An arginine standing among nonpolar side chains marks one end of this site on the target, an HTH merR-type domain-containing protein from Entotheonella. From there, a largely hydrophobic strip runs along a helical surface. Each effect reported rests on a computed model: neither structures nor outcomes were measured.

Target sequence: MLSDDHPSFTISTIASILDIHPQTLRLYERRGFVTPARSKGNNRMYSWRDVQTIRLIVYLTRERGVNLAGVELILGTQRKIDALQHDIERLRQRIIEYAQRTVAVPQATRAVAKIGARALVKVQAPSP

Starting binder, 76 residues: MKNKSLSFLEWLLKLLEYFGEKYKEKEKSIFEDFITDGISPSEFVKAFDKLEKELEKALKEFEKAFDNFPKADREE

Modelled complex:
Amino acid sequence: MLSDDHPSFTISTIASILDIHPQTLRLYERRGFVTPARSKGNNRMYSWRDVQTIRLIVYLTRERGVNLAGVELILGTQRKIDALQHDIERLRQRIIEYAQRTVAVPQATRAVAKIGARALVKVQAPSP
Amino acid sequence: MKNKSLSFLEWLLKLLEYFGEKYKEKEKSIFEDFITDGISPSEFVKAFDKLEKELEKALKEFEKAFDNFPKADREE
């Protein structure tokens, strides 16, 4: 469930796979584009999500000619979107929890009373 | 079971999901324009700031609708 964020790759592995110089990866870290974890030996360890971010940076710079200022703007919007998605999810949870409290107290009582007053005399109880 | 409160909350959840999806499509369009050099970095920032502000404002309206809904009718 969190495997995409698990630190898995060394700087040398990423540099080789993506055909970029390790100094370029250090520049990306310095610019805040990626924030790799550190191993016990204090070596940079990149997650799969970090690799995907680096691949995007390489694509934008090499294939589309986007400079690093443009890359910074694109990655910045991803962070803003993530923050807004978290806010949306928190609101959804508040609404769900409120609905559950409302159903558990007044509707459960009303449904039981209605069944007891009419349905249980001659009608089988509804399944759920 | 007559539950206008629950129907409203379900409607609000669906509307919030729809709004989130529309926002994502607009963002994707802005990214595509920027990547293909259809807009400048300055134009990208302005377009994104506008969309972000619209989303924040709409999210606040969703929160307000939820906060004002049935708490005025229900007392604990």

The binder's first helix lay against target Ile88, Leu91, Arg92 and Ile95, and reached the landmark Arg64 with its far end. Its second helix followed the target from Ile74 to Tyr98. Each candidate carried one or two binder swaps and was compared with the incumbent, the best design up to that point.

## Candidate 1: N3H+I35E

Binder Asn3, in a loop, grazed target Val103, while Ile35 in the first helix rested against target Arg64. The calculation disfavored the pair and gave no reliable pose. Placing a charge near nonpolar surface may have been costly, but neither swap could be blamed individually.

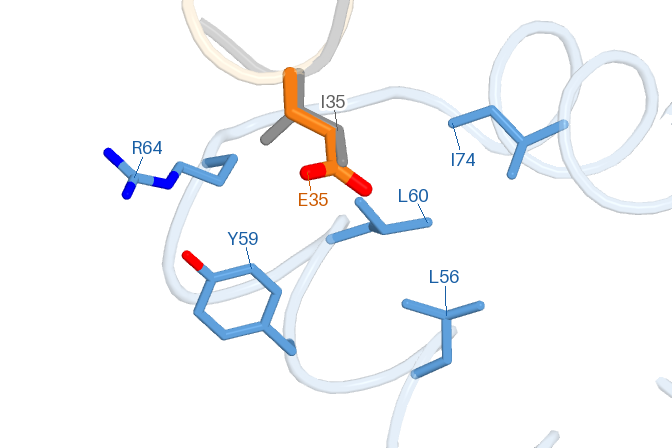
I35E near target Tyr59, Leu60 and Arg64, with the old side chain gray, the new one orange and target residues blue. Each close-up shows one of several predicted models, with close polar atoms joined by dashes; some don't hold up in repeat predictions, and the text doesn't count them.

## Candidate 2: N3E

This swap put an acid in place of binder Asn3, at the edge of target Val103. The calculation was indifferent. Glu3 found no lasting partner, and the pose moved, separating binder Leu6 from Val103. This end of the binder probably contributed little.

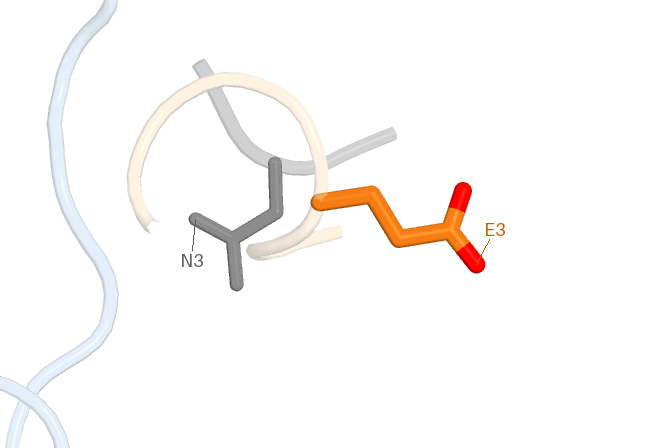
N3E, with no target residue near enough to draw.

## Candidate 3: I35V

Valine shortened binder Ile35, the neighbor of target Arg64, by one carbon. The candidate was neither favored nor disfavored. Its pose was uncertain, so it only tentatively suggested that the extra carbon was dispensable.

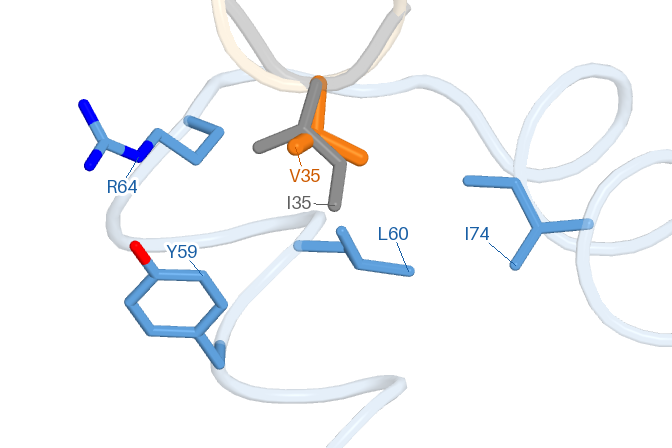
I35V near target Tyr59, Leu60 and Arg64.

## Candidate 4: R74Y

Binder Arg74, in the terminal loop, brushed target Tyr98. With tyrosine there, the candidate drew level with the incumbent. The ring just reached target Arg101. In a shifted pose, binder Phe19 met target Ile88, Pro41 met target Arg64, and Phe34 formed a backbone hydrogen bond to target Tyr59, all without net benefit.

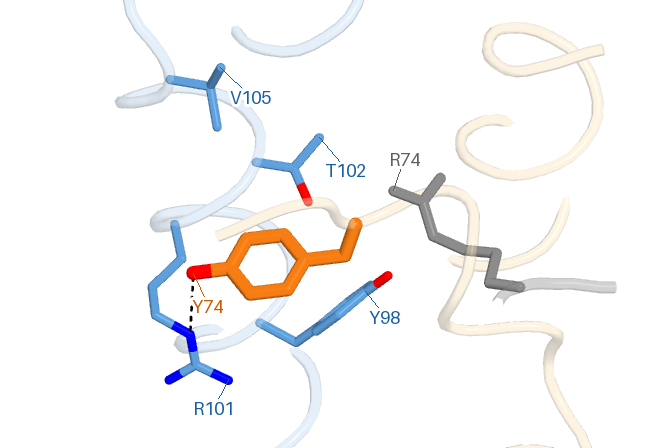
R74Y near target Tyr98 and Arg101.

## Candidate 5: L12I

Binder Leu12, in the first helix, packed against target Ile95. Its isomer was disfavored by the calculation, and the model could not place the binder confidently. Isoleucine branches closer to the backbone, which may have spoiled the fit or weakened the helix.

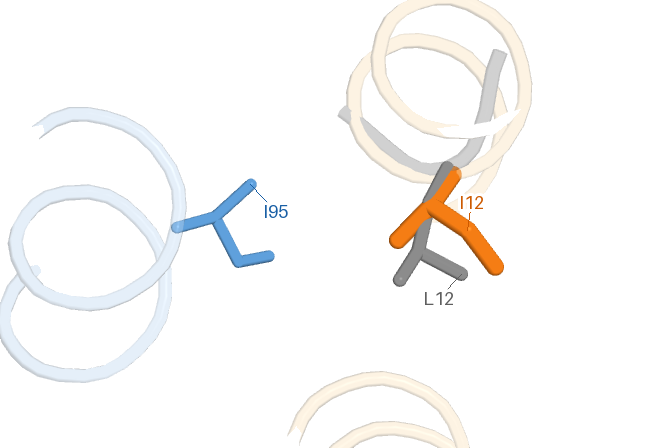
L12I beside target Ile95.

## Candidate 6: E63R

This swap reversed the charge of binder Glu63, which lay against target Leu91 from the second helix. The calculation disfavored it. No dependable pose emerged, although repulsion from nearby target Arg94 was a plausible cause.

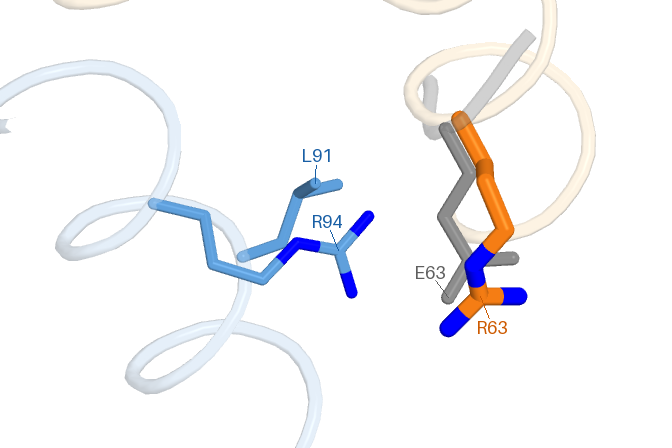
E63R near target Leu91 and Arg94.

## Candidate 7: K2Q+K71H

Both binder lysines sat in loops, Lys2 without a steady partner and Lys71 in slight contact with target Tyr98. Replacing them left the calculation essentially unmoved. Neither new residue engaged the target consistently. As the pose shifted, binder Glu10 reached target Ile115 and Leu9 left target Ile95, changes that may have offset each other.

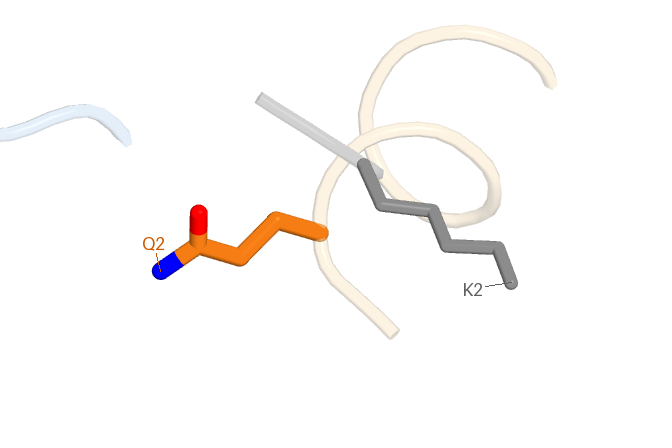
K2Q, with no target residue within drawing range.

## Candidate 8: L6V+R74A

Two binder side chains were trimmed: Leu6, which leaned on target Val103 from the first helix, and Arg74, at the fringe of target Tyr98. The calculation showed no preference. These contacts may have been peripheral, but the pose was too doubtful to be sure.

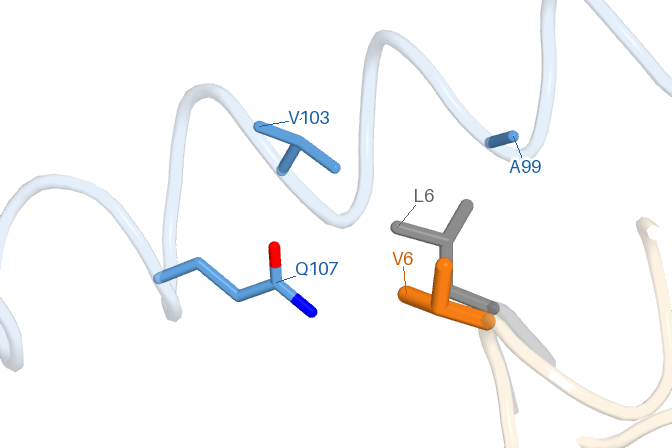
L6V near target Ala99, Val103 and Gln107.

## Candidate 9: I35Y+V45L

Binder Ile35 lay on target Arg64, and Val45 in the second helix scarcely reached target Leu73. Enlarging both was favored by the calculation, and this candidate became the incumbent.

In the adjusted pose, Tyr35 packed against target Leu56 and Tyr59 and made a backbone hydrogen bond to the latter. Leu45 covered target Leu73 and Ile74. Binder Glu52 also met target Ile81, and the Phe34 and Pro41 contacts of candidate 4 reappeared. The larger side chains probably buried more nonpolar surface, though the credit could not be divided between them.

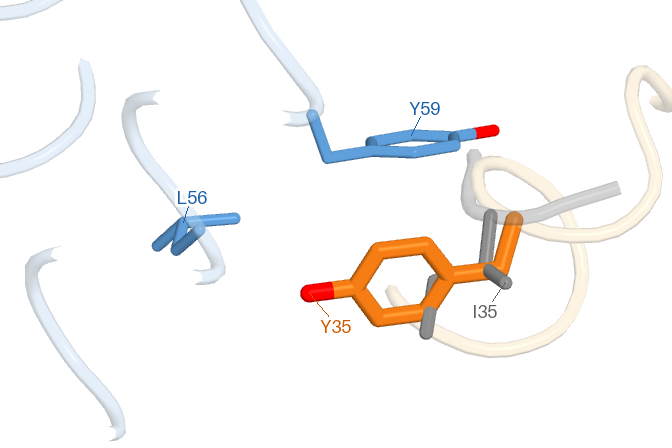
I35Y beside target Leu56 and Tyr59.

## Candidate 10: E63Q

Glutamine removed the charge from binder Glu63, the partner of target Leu91, while keeping its size. The calculation strongly disfavored the swap, and the pose became unreliable. The known contacts did not explain so large a loss.

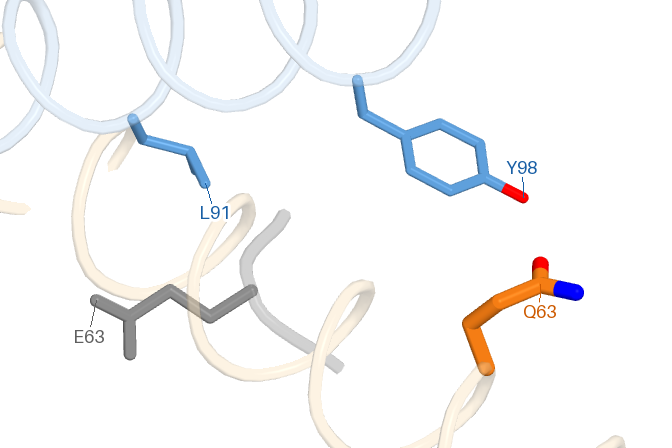
E63Q near target Leu91 and Tyr98.

## Candidate 11: L55Y

From the second helix, binder Leu55 touched target Leu84 and Ile88. Tyrosine in its place was disfavored. The model settled on no trustworthy arrangement, perhaps because a rigid ring with a polar tip fitted poorly between these aliphatic groups.

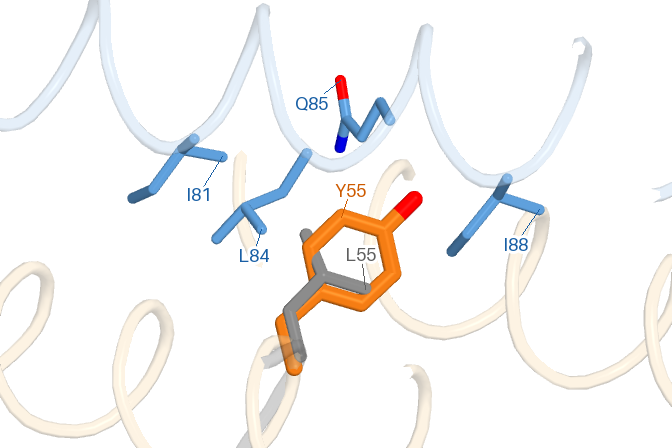
L55Y among target Ile81, Leu84, Gln85 and Ile88.

## Candidate 12: L12W

Tryptophan replaced binder Leu12 opposite target Ile95. This candidate was heavily disfavored and lacked a confident pose. Together with the isoleucine result, it suggested that the position needed leucine's particular shape, with hydrophobicity alone being insufficient.

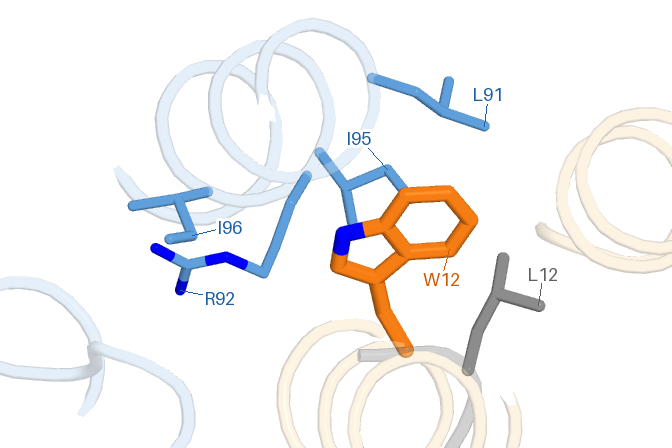
L12W near target Leu91, Arg92, Ile95 and Ile96.

## Candidate 13: D37Y+P41E

Binder Asp37, in the loop between the helices, formed a salt bridge with target Arg64. Pro41, early in the second helix, packed on that arginine and target Val66. The calculation disfavored the double swap by a wide margin, leaving the pose unresolved. Losing the salt bridge, putting a charge beside Val66, or both could have been responsible.

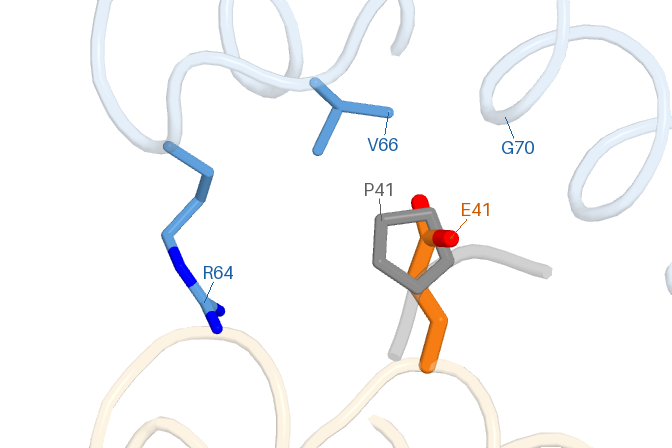
P41E near target Arg64, Val66 and Gly70.

## Candidate 14: L16Y

Binder Leu16, midway along the first helix, nestled among target Ile88, Leu91 and Arg92. Tyrosine was sharply disfavored there. No reliable pose remained to inspect, but a space bounded by three side chains probably had little room for a ring.

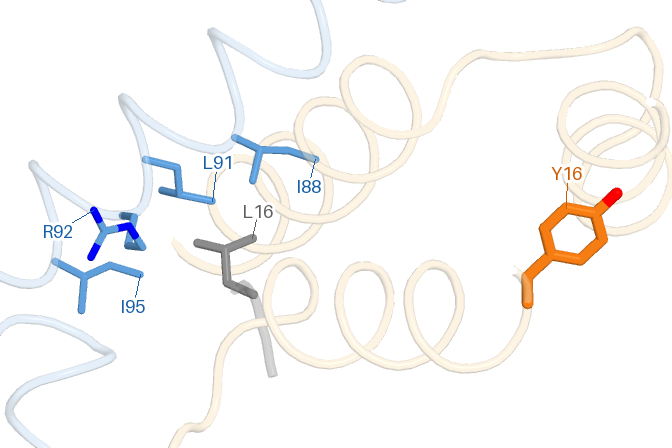
L16Y among target Ile88, Leu91, Arg92 and Ile95.

## Candidate 15: G20Q

One helical turn farther on, binder Gly20 made only glancing contact with target Ile88. The calculation favored glutamine, which was carried forward alongside Tyr35 and Leu45.

Gln20 packed against Ile88 and hydrogen-bonded to target Glu89. The pose shifted, moving binder Leu55 from target Ile88 to Ile81 and breaking a backbone hydrogen bond between binder Ala72 and target Tyr98. Glutamine likely suited this boundary by offering carbon to one neighbor and an amide to the other. It also generally supports helices better than glycine.

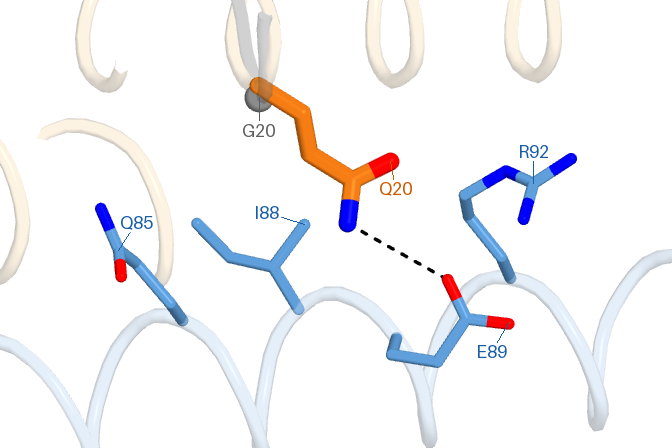
G20Q near target Gln85, Ile88, Glu89 and Arg92.

## Candidate 16: F48L

Binder Phe48, in the second helix, spanned target Thr77, Gln78 and Ile81. Leucine was strongly favored by the calculation and joined the retained swaps in a new incumbent.

Leu48 itself touched only Ile81. In the altered pose, however, binder Phe31 reached target Gln78, Leu55 reached target Gln85, and Tyr35 packed on target Leu56. The bulky ring may have been preventing the surrounding residues from seating well.

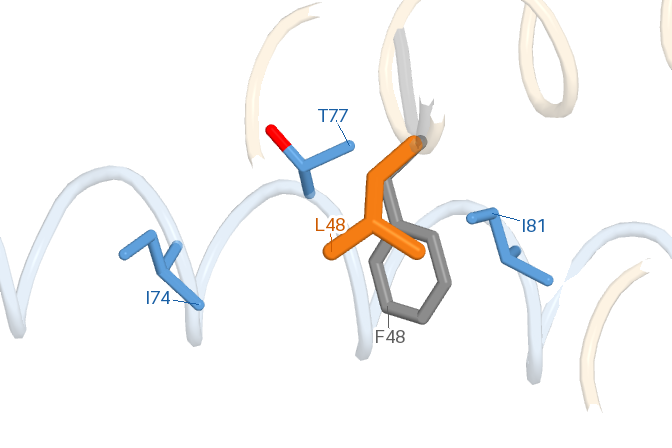
F48L near target Ile74, Thr77 and Ile81.

## Candidate 17: E63Q

Binder Glu63, still against target Leu91, was again changed to glutamine, now in the design containing Gln20 and Leu48. This time the calculation registered no clear difference, and the incumbent stayed. Gln63 kept the Leu91 contact and hydrogen-bonded to target Arg94. The contrast with candidate 10 suggested that the need for this charge depended on the rest of the interface.

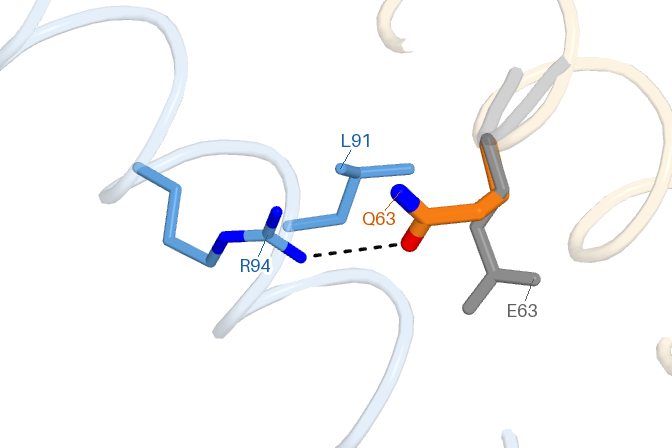
E63Q beside target Leu91 and Arg94.

## Candidate 18: P41V

Valine replaced binder Pro41 against target Arg64 and Val66. Neither version was preferred by the calculation, so proline remained. Val41 kept both contacts, although binder Asp49 lost its hydrogen bond to target Thr77. A compact nonpolar side chain appeared sufficient here.

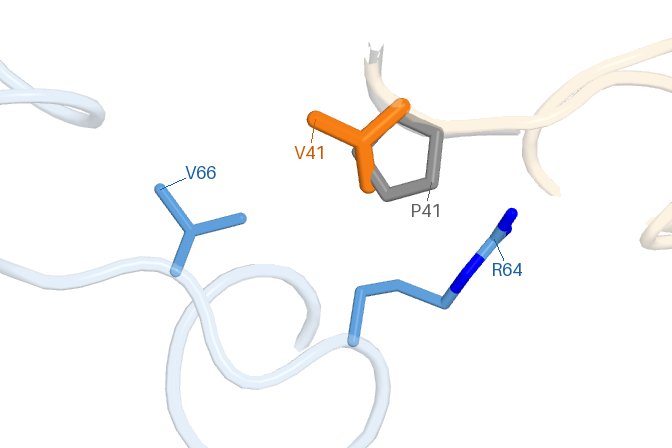
P41V beside target Arg64 and Val66.

## The resulting design

Candidate 16 was the best overall. With G20Q+I35Y+V45L+F48L, it was strongly favored over the starting binder, and its interface was predicted with confidence.

Final binder: MKNKSLSFLEWLLKLLEYFQEKYKEKEKSIFEDFYTDGISPSEFLKALDKLEKELEKALKEFEKAFDNFPKADREE

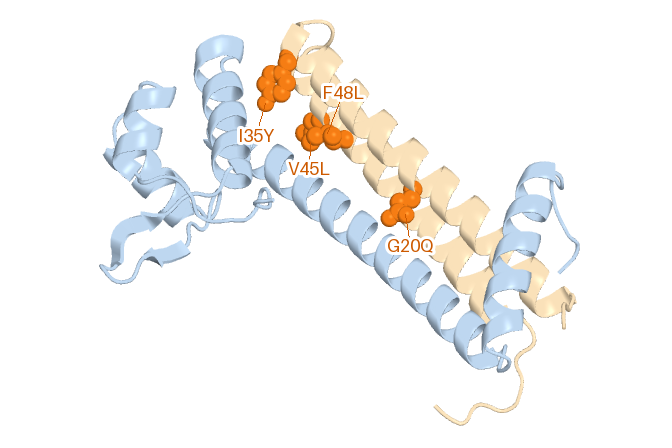
The final complex, with the target pale blue, the binder pale orange and side chains that differ from the start as orange spheres.

## What the target asked of a binder

The predictions favored closely fitted aliphatic side chains along the target strip from Ile81 to Ile95. Leucine was preferred at binder positions 12, 16, 48 and 55, and an aromatic ring was disfavored relative to it at each. Even isoleucine was a poorer choice at position 12.

Around target Leu56, Tyr59, Leu73 and Ile74, the models welcomed more bulk, supplied jointly by binder Tyr35 and Leu45. Target Arg64 was met by binder Asp37 and a compact nonpolar residue at position 41, an arrangement the predictions favored keeping.

At the strip's polar edge, they favored glutamine at binder position 20, bridging target Ile88 and Glu89. Near target Arg94, glutamate was the safer choice at binder position 63: arginine was disfavored, and glutamine was tolerated only in the later design. Swaps confined to the binder's ends offered no predicted gain.